# Side-chain preferences of a nanobody against an antibiotic biosynthesis monooxygenase

The target was an antibiotic biosynthesis monooxygenase from Alphaproteobacteria: MTKHTIETVIFRLNDGVSQQEFAKLAHSINDFVAKRDGFIARRLSSSDDGLWIEHVEWATHDAAMAAAAAIENEPGLEPVMKAIDGATLKMHHTALEVSVN

The starting nanobody, numbered sequentially rather than by an antibody scheme, was: ELQLVESGGGLVQAGGSLTVSCAASGRTIFIQIMGWSRQAPGKERELVAGINKDGDTYYADSVKGRFTISRDNAKNTLYLQMNSLKPEDTAMYYCAASFDGSLRGVSVSDYDYWGQGTQVTVSG

Predicted structure:
């Protein structure tokens, strides 16, 4: 049985980007992920001190990796990508072991 | 598109030193681990060294103590300093990257993105 894959991205923003401004920019990623094969769910959260955590559930590891490769070339995402402090970005792909809704 | 372009290869005498470089371009913010592999004619590709965002490194036993991997985050450039070179080090050297920080970076299969390589030839 193929377990779902959880993509976790942890990052901070570049200087001069507000939490509110980034939340608006981050909506642009919804259209991209929604059309990808294997997409299940996306949750994006932040803390008061400016830590952001993205959690995306994919049906398979291959689907997650394909989306990560494709997002690099997706037009219209430059503003959201430029807002992220790339030196702080950590990304992990892990197997979903436990889930409850 | 993420691109990895190697440079700095060439001909060097046994016992000599050489540094190869890899320039990363595109949406490099997703890169979690980088590494160097090599492939000699008629041989399988071999992972030589790896480095993650925290600076943790891996080296193949065949190069430990002679090779040093490093990364310049400001320039998005990966380096491999090769000292005490031997004819057996002759190979095409490939830069590699992975977006998955959960991997240890100790196997060729841990890497998804590859450059076209730079030739290192050690004579004598």
């Amino acid at each position: 049985m193929t377990k779902h894959t959880i993509e976790t991205v942890i990052f901070r923003l570049n200087d001069g980007v507000s939490q509110q401004e980034f939340a608006k920019l981050a909506h642009s990623i919804n259209d991209f992920v929604a059309k990808r094969d294997g997409f299940i769910a996306r949750r994006l959260s932040s803390s008061d001190d400016g830590l952001w955590i993205e959690h995306v559930e994919w049906a398979t590891h291959d689907a997650a990796m394909a989306a990560a490769a494709a997002i690099e070339n997706e037009p219209g995402l430059e503003p959201v990508m430029k807002a992220i402090d790339g030196a702080t970005l950590k990304m992990h792909h892990t197997a979903l072991e436990v889930s409850v809704n | 598109e993420l691109q990895l372009v190697e440079s700095g290869g060439g001909l060097v005498q046994a016992g000599g030193s050489l540094t190869v470089s890899c320039a990363a371009s595109g949406r490099t913010i997703f890169i979690q681990i980088m590494g160097w592999s090599r492939q000699a004619p008629g041989k399988e590709r071999e992972l030589v060294a790896g480095i993650n965002k925290d600076g943790d490194t891996y080296y193949a036993d065949s190069v430990k103590g002679r090779f040093t991997i490093s990364r310049d985050n400001a320039k998005n450039t990966l380096y491999l300093q090769m000292n005490s070179l031997k004819p057996e080090d002759t190979a095409m050297y490939y830069c590699a990257a992975s977006f998955d920080g959960s991997l240890r970076g100790v196997s060729v299969s841990d890497y998804d993105y590859w450059g076209q390589g730079t030739q290192v030839t050690v004579s004598g």

All structures and outcomes described here were predicted by a model, and none was tested in the laboratory.

## Contacts of CDR1 and CDR3

F30L+Q32E scored far below the starting design, which served as the template. In CDR1, Phe30 had rested against the target's Ile71, Met81, Leu89 and Met91, while Gln32 hydrogen-bonded to the backbone of the last two. The variant could not be placed reliably. A smaller hydrophobic group and a negative charge near backbone carbonyls were both plausible causes.

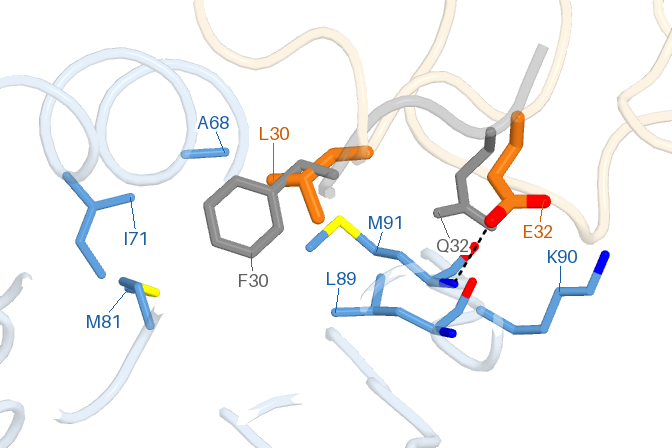
F30L+Q32E is shown near target Ile71, Met81, Leu89 and Met91, with old side chains gray, new ones orange and target residues blue. Here and below, any dashes link polar atoms that lie close in one sampled model; only those that persist from model to model count as bonds in the text.

R27Y+G101A left predicted binding essentially unchanged and was not kept. Binder Arg27 had hydrogen-bonded to the backbone of target Ile71, Glu72 and Glu74, whereas Tyr27 lay against Ile71, Glu72 and Met81, perhaps a roughly even exchange. In CDR3, Ala101 preserved the main-chain bond to target Met91.

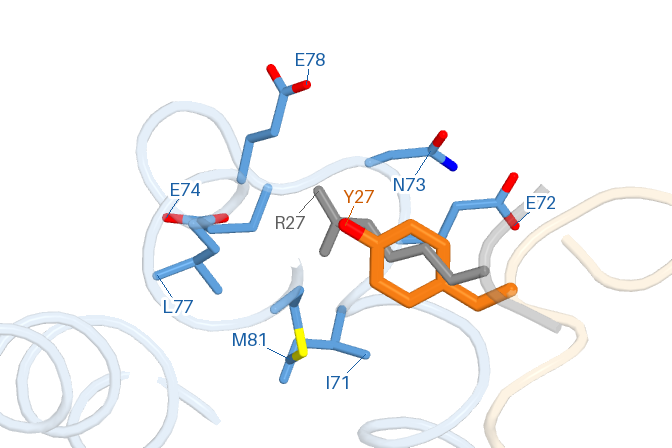
R27Y is shown beside target Ile71, Glu72, Glu74 and Met81.

D100Q+S102Q was predicted to impair binding severely. Both original CDR3 residues had hydrogen-bonded to the backbone of His93, on a target strand, and no dependable arrangement emerged with the glutamines. The pair did not reveal which mutation was responsible.

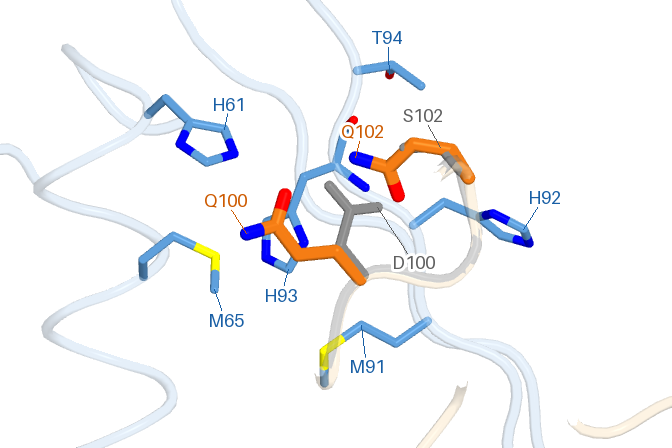
D100Q+S102Q is overlaid on the template's pose near target His61, His92 and His93.

With F30I+Y113F, the modelled interaction got weaker. Binder Ile30 reached only Met91 of the target patch that phenylalanine had covered, while CDR3 position 113 lost a marginal contact with target Ala69. Reduced hydrophobic packing at position 30 seemed the likelier cause.

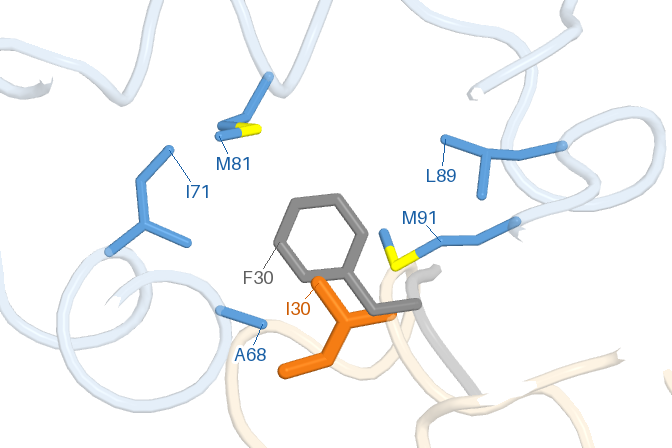
F30I is shown among target Ile71, Met81, Leu89 and Met91.

D100P scored below the template. Binder Asp100 had both touched target His93 and bonded to its backbone, but the variant's placement was uncertain. Proline has no polar side chain and restricts the main chain, either of which could have unsettled CDR3.

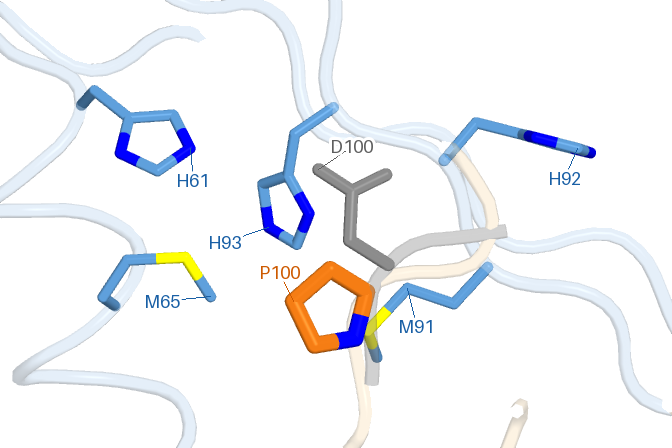
D100P is shown near target His61, His92 and His93.

## CDR2 and its neighbours along the target strand

K53S made the nanobody less likely to bind, by the model. Lys53 of CDR2 had lain along target Lys90 and hydrogen-bonded to the backbone of Gly86 and Leu89. Serine merely grazed Lys90 and was probably too short to reach those backbone groups.

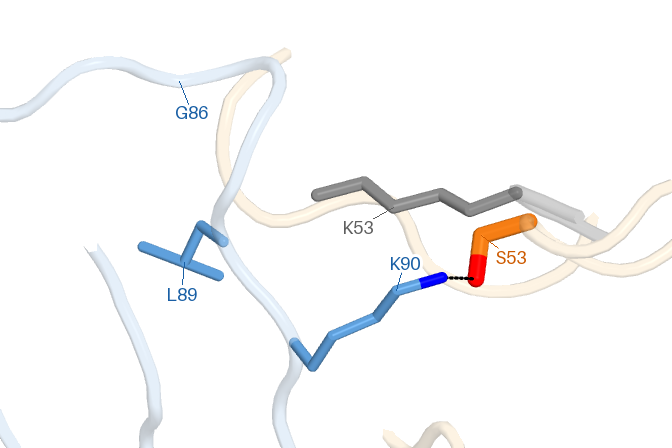
K53S is shown with target Gly86, Leu89 and Lys90.

F30N+K53S scored far below the template and yielded no trustworthy binding geometry. Because K53S alone had cost less, the additional loss pointed to binder Asn30, a small polar residue presumably ill suited to the target's hydrophobic patch.

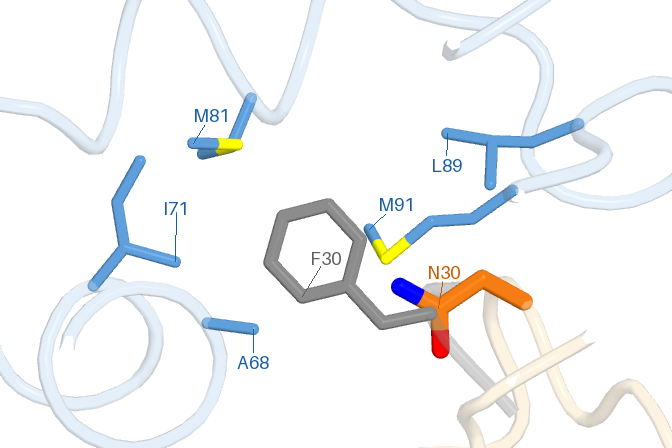
F30N is shown near target Ile71, Met81, Leu89 and Met91.

K53R+G101A was predicted to impair binding. The new contacts could not be assigned with confidence. Since G101A had been tolerated alongside R27Y, suspicion fell on binder Arg53, whose broad guanidinium group might not reproduce lysine's bonds to the target backbone despite carrying the same charge.

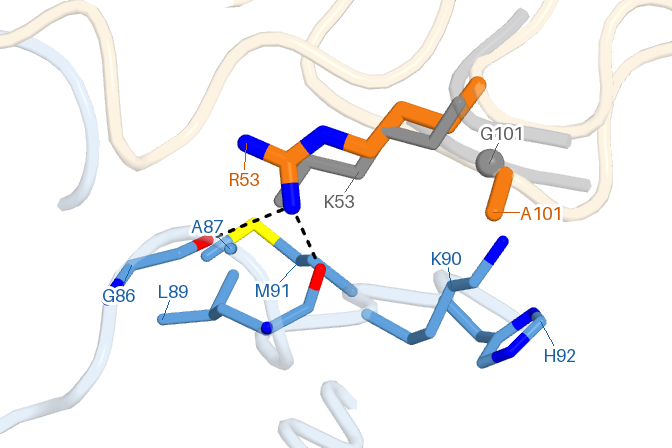
K53R+G101A is shown beside target Gly86, Leu89, Lys90 and Met91.

The modelled interaction became much weaker with F30N+G101A, and the starting design remained the template. Again the nanobody lacked a well-defined position. Both variants containing Asn30 had thus suffered large losses, supporting a need for hydrophobic bulk at this binder site.

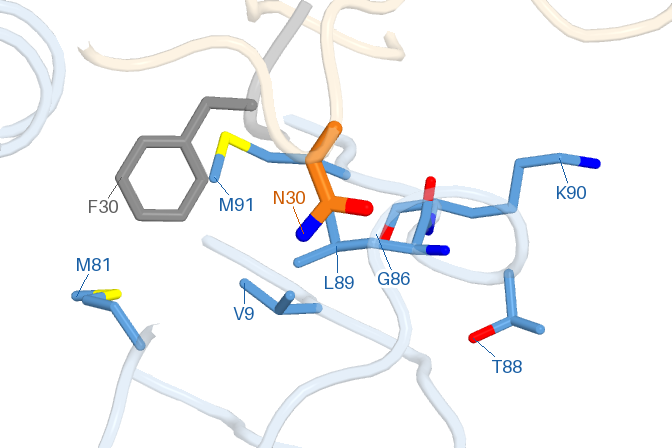
F30N is overlaid on the template's pose near target Met81, Leu89 and Met91.

## CDR3 between helix and strand

F99I+S102Q was predicted to improve binding greatly and became the template. Binder Phe99 had touched Ala68 on a target helix, whereas Ile99 contacted both helical Met65 and strand residue Met91. Binder Gln102 kept the bond to the backbone of target His93 and also packed against that residue, while binder Asp100 gained a hydrogen bond to target His61. The branched isoleucine may have fitted the methionines better, although neither mutation was made alone. Glutamine at 102 was evidently acceptable here, casting suspicion on D100Q in the earlier pair.

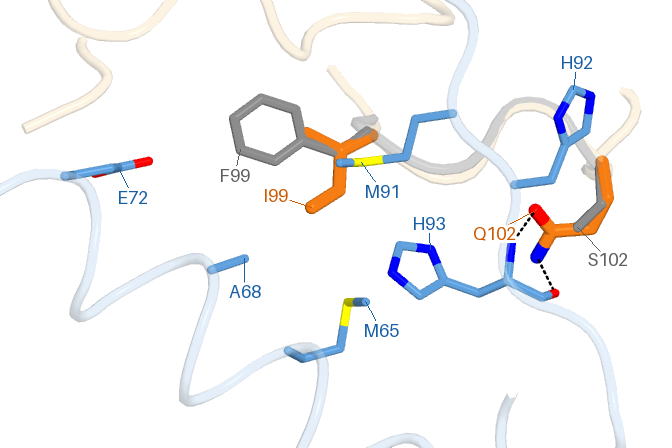
F99I+S102Q is shown with target Met65, Ala68, Met91 and His93.

## CDR1 beside target Met81 and Gly86

I29Y scored below the new template. Binder Ile29 had contacted target Ile84, Gly86 and Leu89; tyrosine retained Gly86 but exchanged the others for Met81. Its rigid ring may have adapted poorly to this stretch of helix and loop.

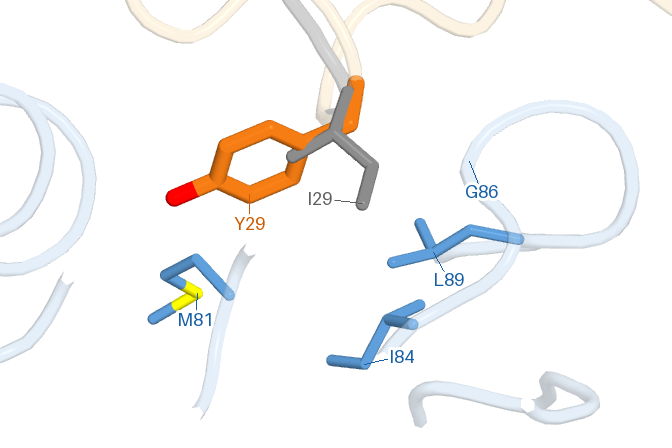
I29Y is shown near target Met81, Ile84, Gly86 and Leu89.

I29M strengthened the modelled interaction and was carried forward. Binder Met29 touched target Met81 and Gly86, just as tyrosine had, so the contacts did not explain the opposite outcomes. A flexible, unbranched side chain may simply have followed the surface more closely.

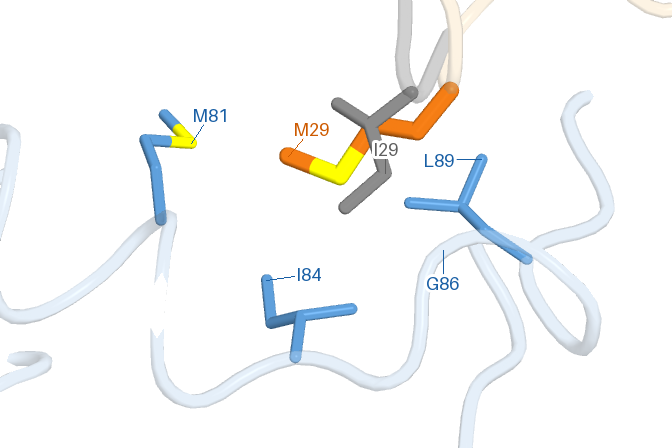
I29M is shown beside target Met81, Ile84, Gly86 and Leu89.

## CDR3 and CDR1 across the strand and helices

Q102L was predicted to impair binding. Binder Gln102 had lain against target His92 and His93 and bonded to the latter's backbone, but leucine kept only the His92 contact. Hydrogen bonds from binder Asp100 to target His61 and His93, and from binder Glu1 to target Glu72, also disappeared. The glutamine amide therefore seemed to help position more than its own residue.

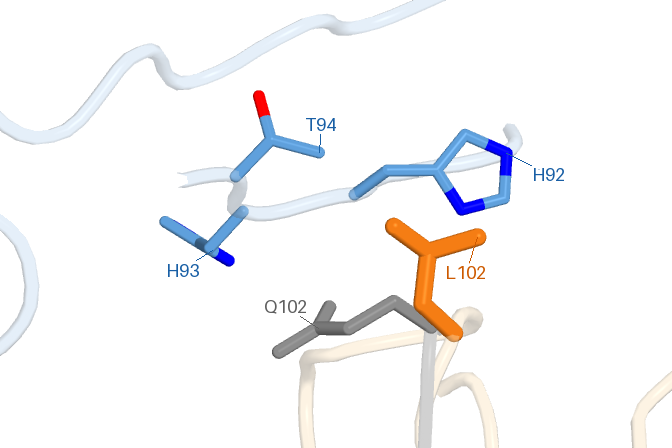
Q102L is shown with target His92, His93 and Thr94.

By the model, M29F+Q102S was much less likely to bind. Binder Phe29 traded target Met81 for Leu89. Binder Ser102 still bonded to the backbone of target His93 but no longer packed against it, and neighbouring Asp100 exchanged its bonds to target His61 and His93 for one to the His93 backbone. Either mutation could have contributed.

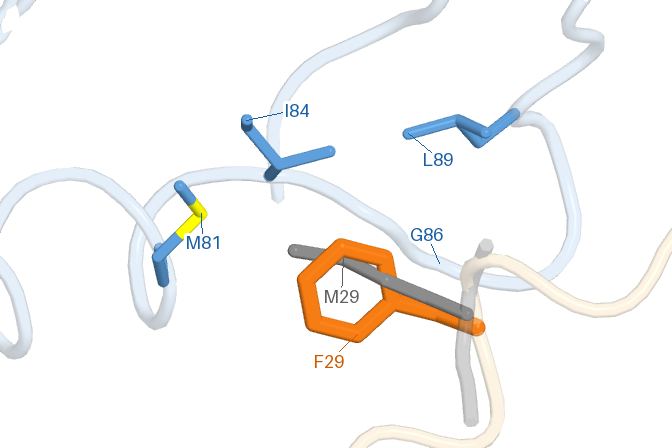
M29F is shown near target Met81, Gly86 and Leu89.

M29S+D112W scored far below the template, with no reliable model of the complex. Serine probably sacrificed the packing of binder Met29 against target Met81 and Gly86. Tryptophan also added considerable bulk where Asp112 of CDR3 had only brushed target Met65, and the effects could not be separated.

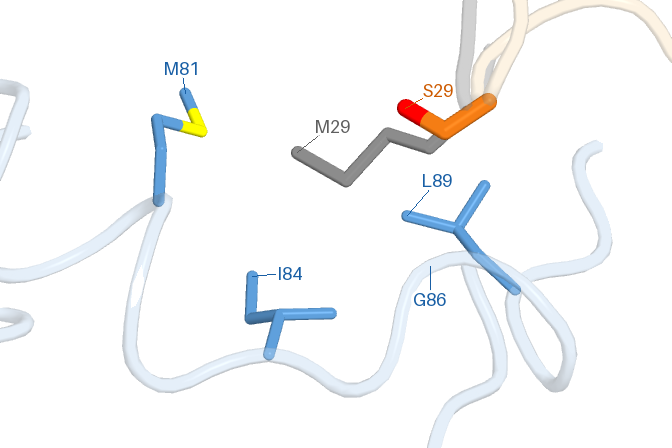
M29S is shown among target Met81, Ile84, Gly86 and Leu89.

I99Y weakened the modelled interaction sharply. Binder Ile99 had nestled against target Met65, Met91 and His93; tyrosine instead touched Ala68, as the original phenylalanine had, and hydrogen-bonded to Glu72. Binder Phe30 gained contact with target Met81, but binder Asp100 lost its bond to target His93. This single mutation suggested that compact packing against the methionines mattered more than the new polar contact.

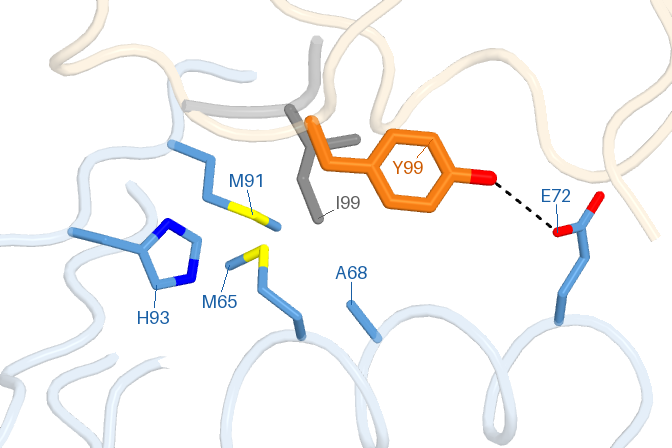
I99Y is shown with target Met65, Ala68, Glu72, Met91 and His93.

R27H+D112H scored above the template and was retained. Binder Arg27 had by then rested on target Glu72 and Met81, whereas His27 lay along the helix at Ala68, Ala69 and Glu72 and bonded to Glu72 through its own backbone. Binder His112 made no persistent target contact. The helix packing offered the more direct explanation, although removing the negative charge at 112 might also have helped.

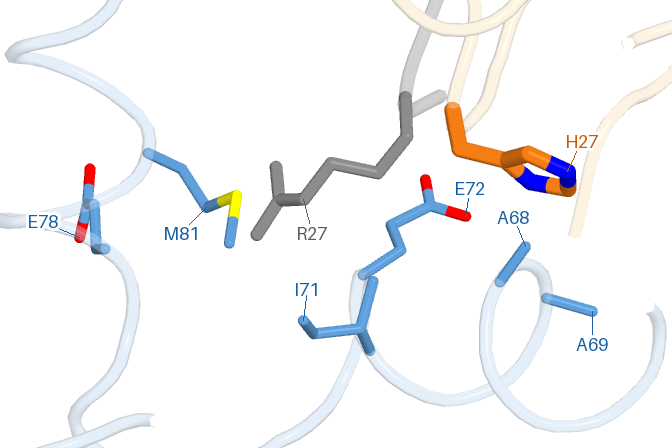
R27H is shown beside target Ala68, Ala69, Glu72 and Met81.

## The interface as a whole

The best design carried R27H+I29M+F99I+S102Q+D112H and scored far above the start, with a confidently predicted interface: ELQLVESGGGLVQAGGSLTVSCAASGHTMFIQIMGWSRQAPGKERELVAGINKDGDTYYADSVKGRFTISRDNAKNTLYLQMNSLKPEDTAMYYCAASIDGQLRGVSVSDYHYWGQGTQVTVSG

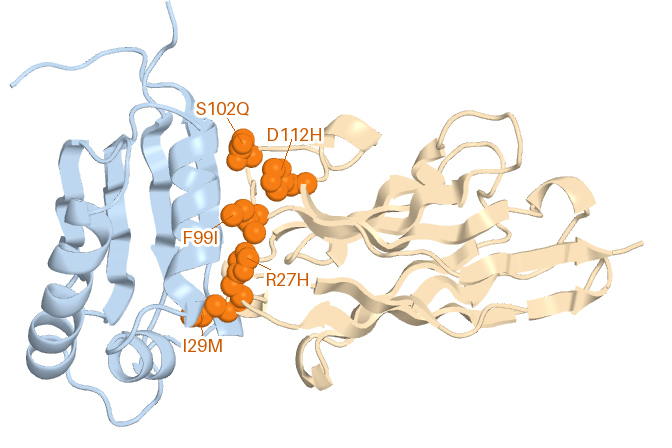
The final complex is shown with the target pale blue, the binder pale orange and the side chains that differ from the start as orange spheres.

The predictions favored a binder that hydrogen-bonded to the target backbone between Gly86 and His93 while covering the adjacent hydrophobic surface. Binder Gln32, Lys53, Gly101 and Gln102 supplied those bonds, supported by Asp100 at target His61 and His93 and by a salt bridge, never varied, from binder Asp54 to target Lys90. For packing, the preferred binder residues were a large aromatic Phe30, a flexible Met29 and a compact aliphatic Ile99, probably aided by His27 against the helix.

The predictions argued against smaller or polar residues at binder position 30, aromatic rings at 29 or 99, and leucine at 102. Every variant that replaced Lys53 or Asp100 also lost ground. Several of these preferences rested partly on paired mutations; the most direct evidence favored Met29, Lys53, Ile99, Asp100 and Gln102.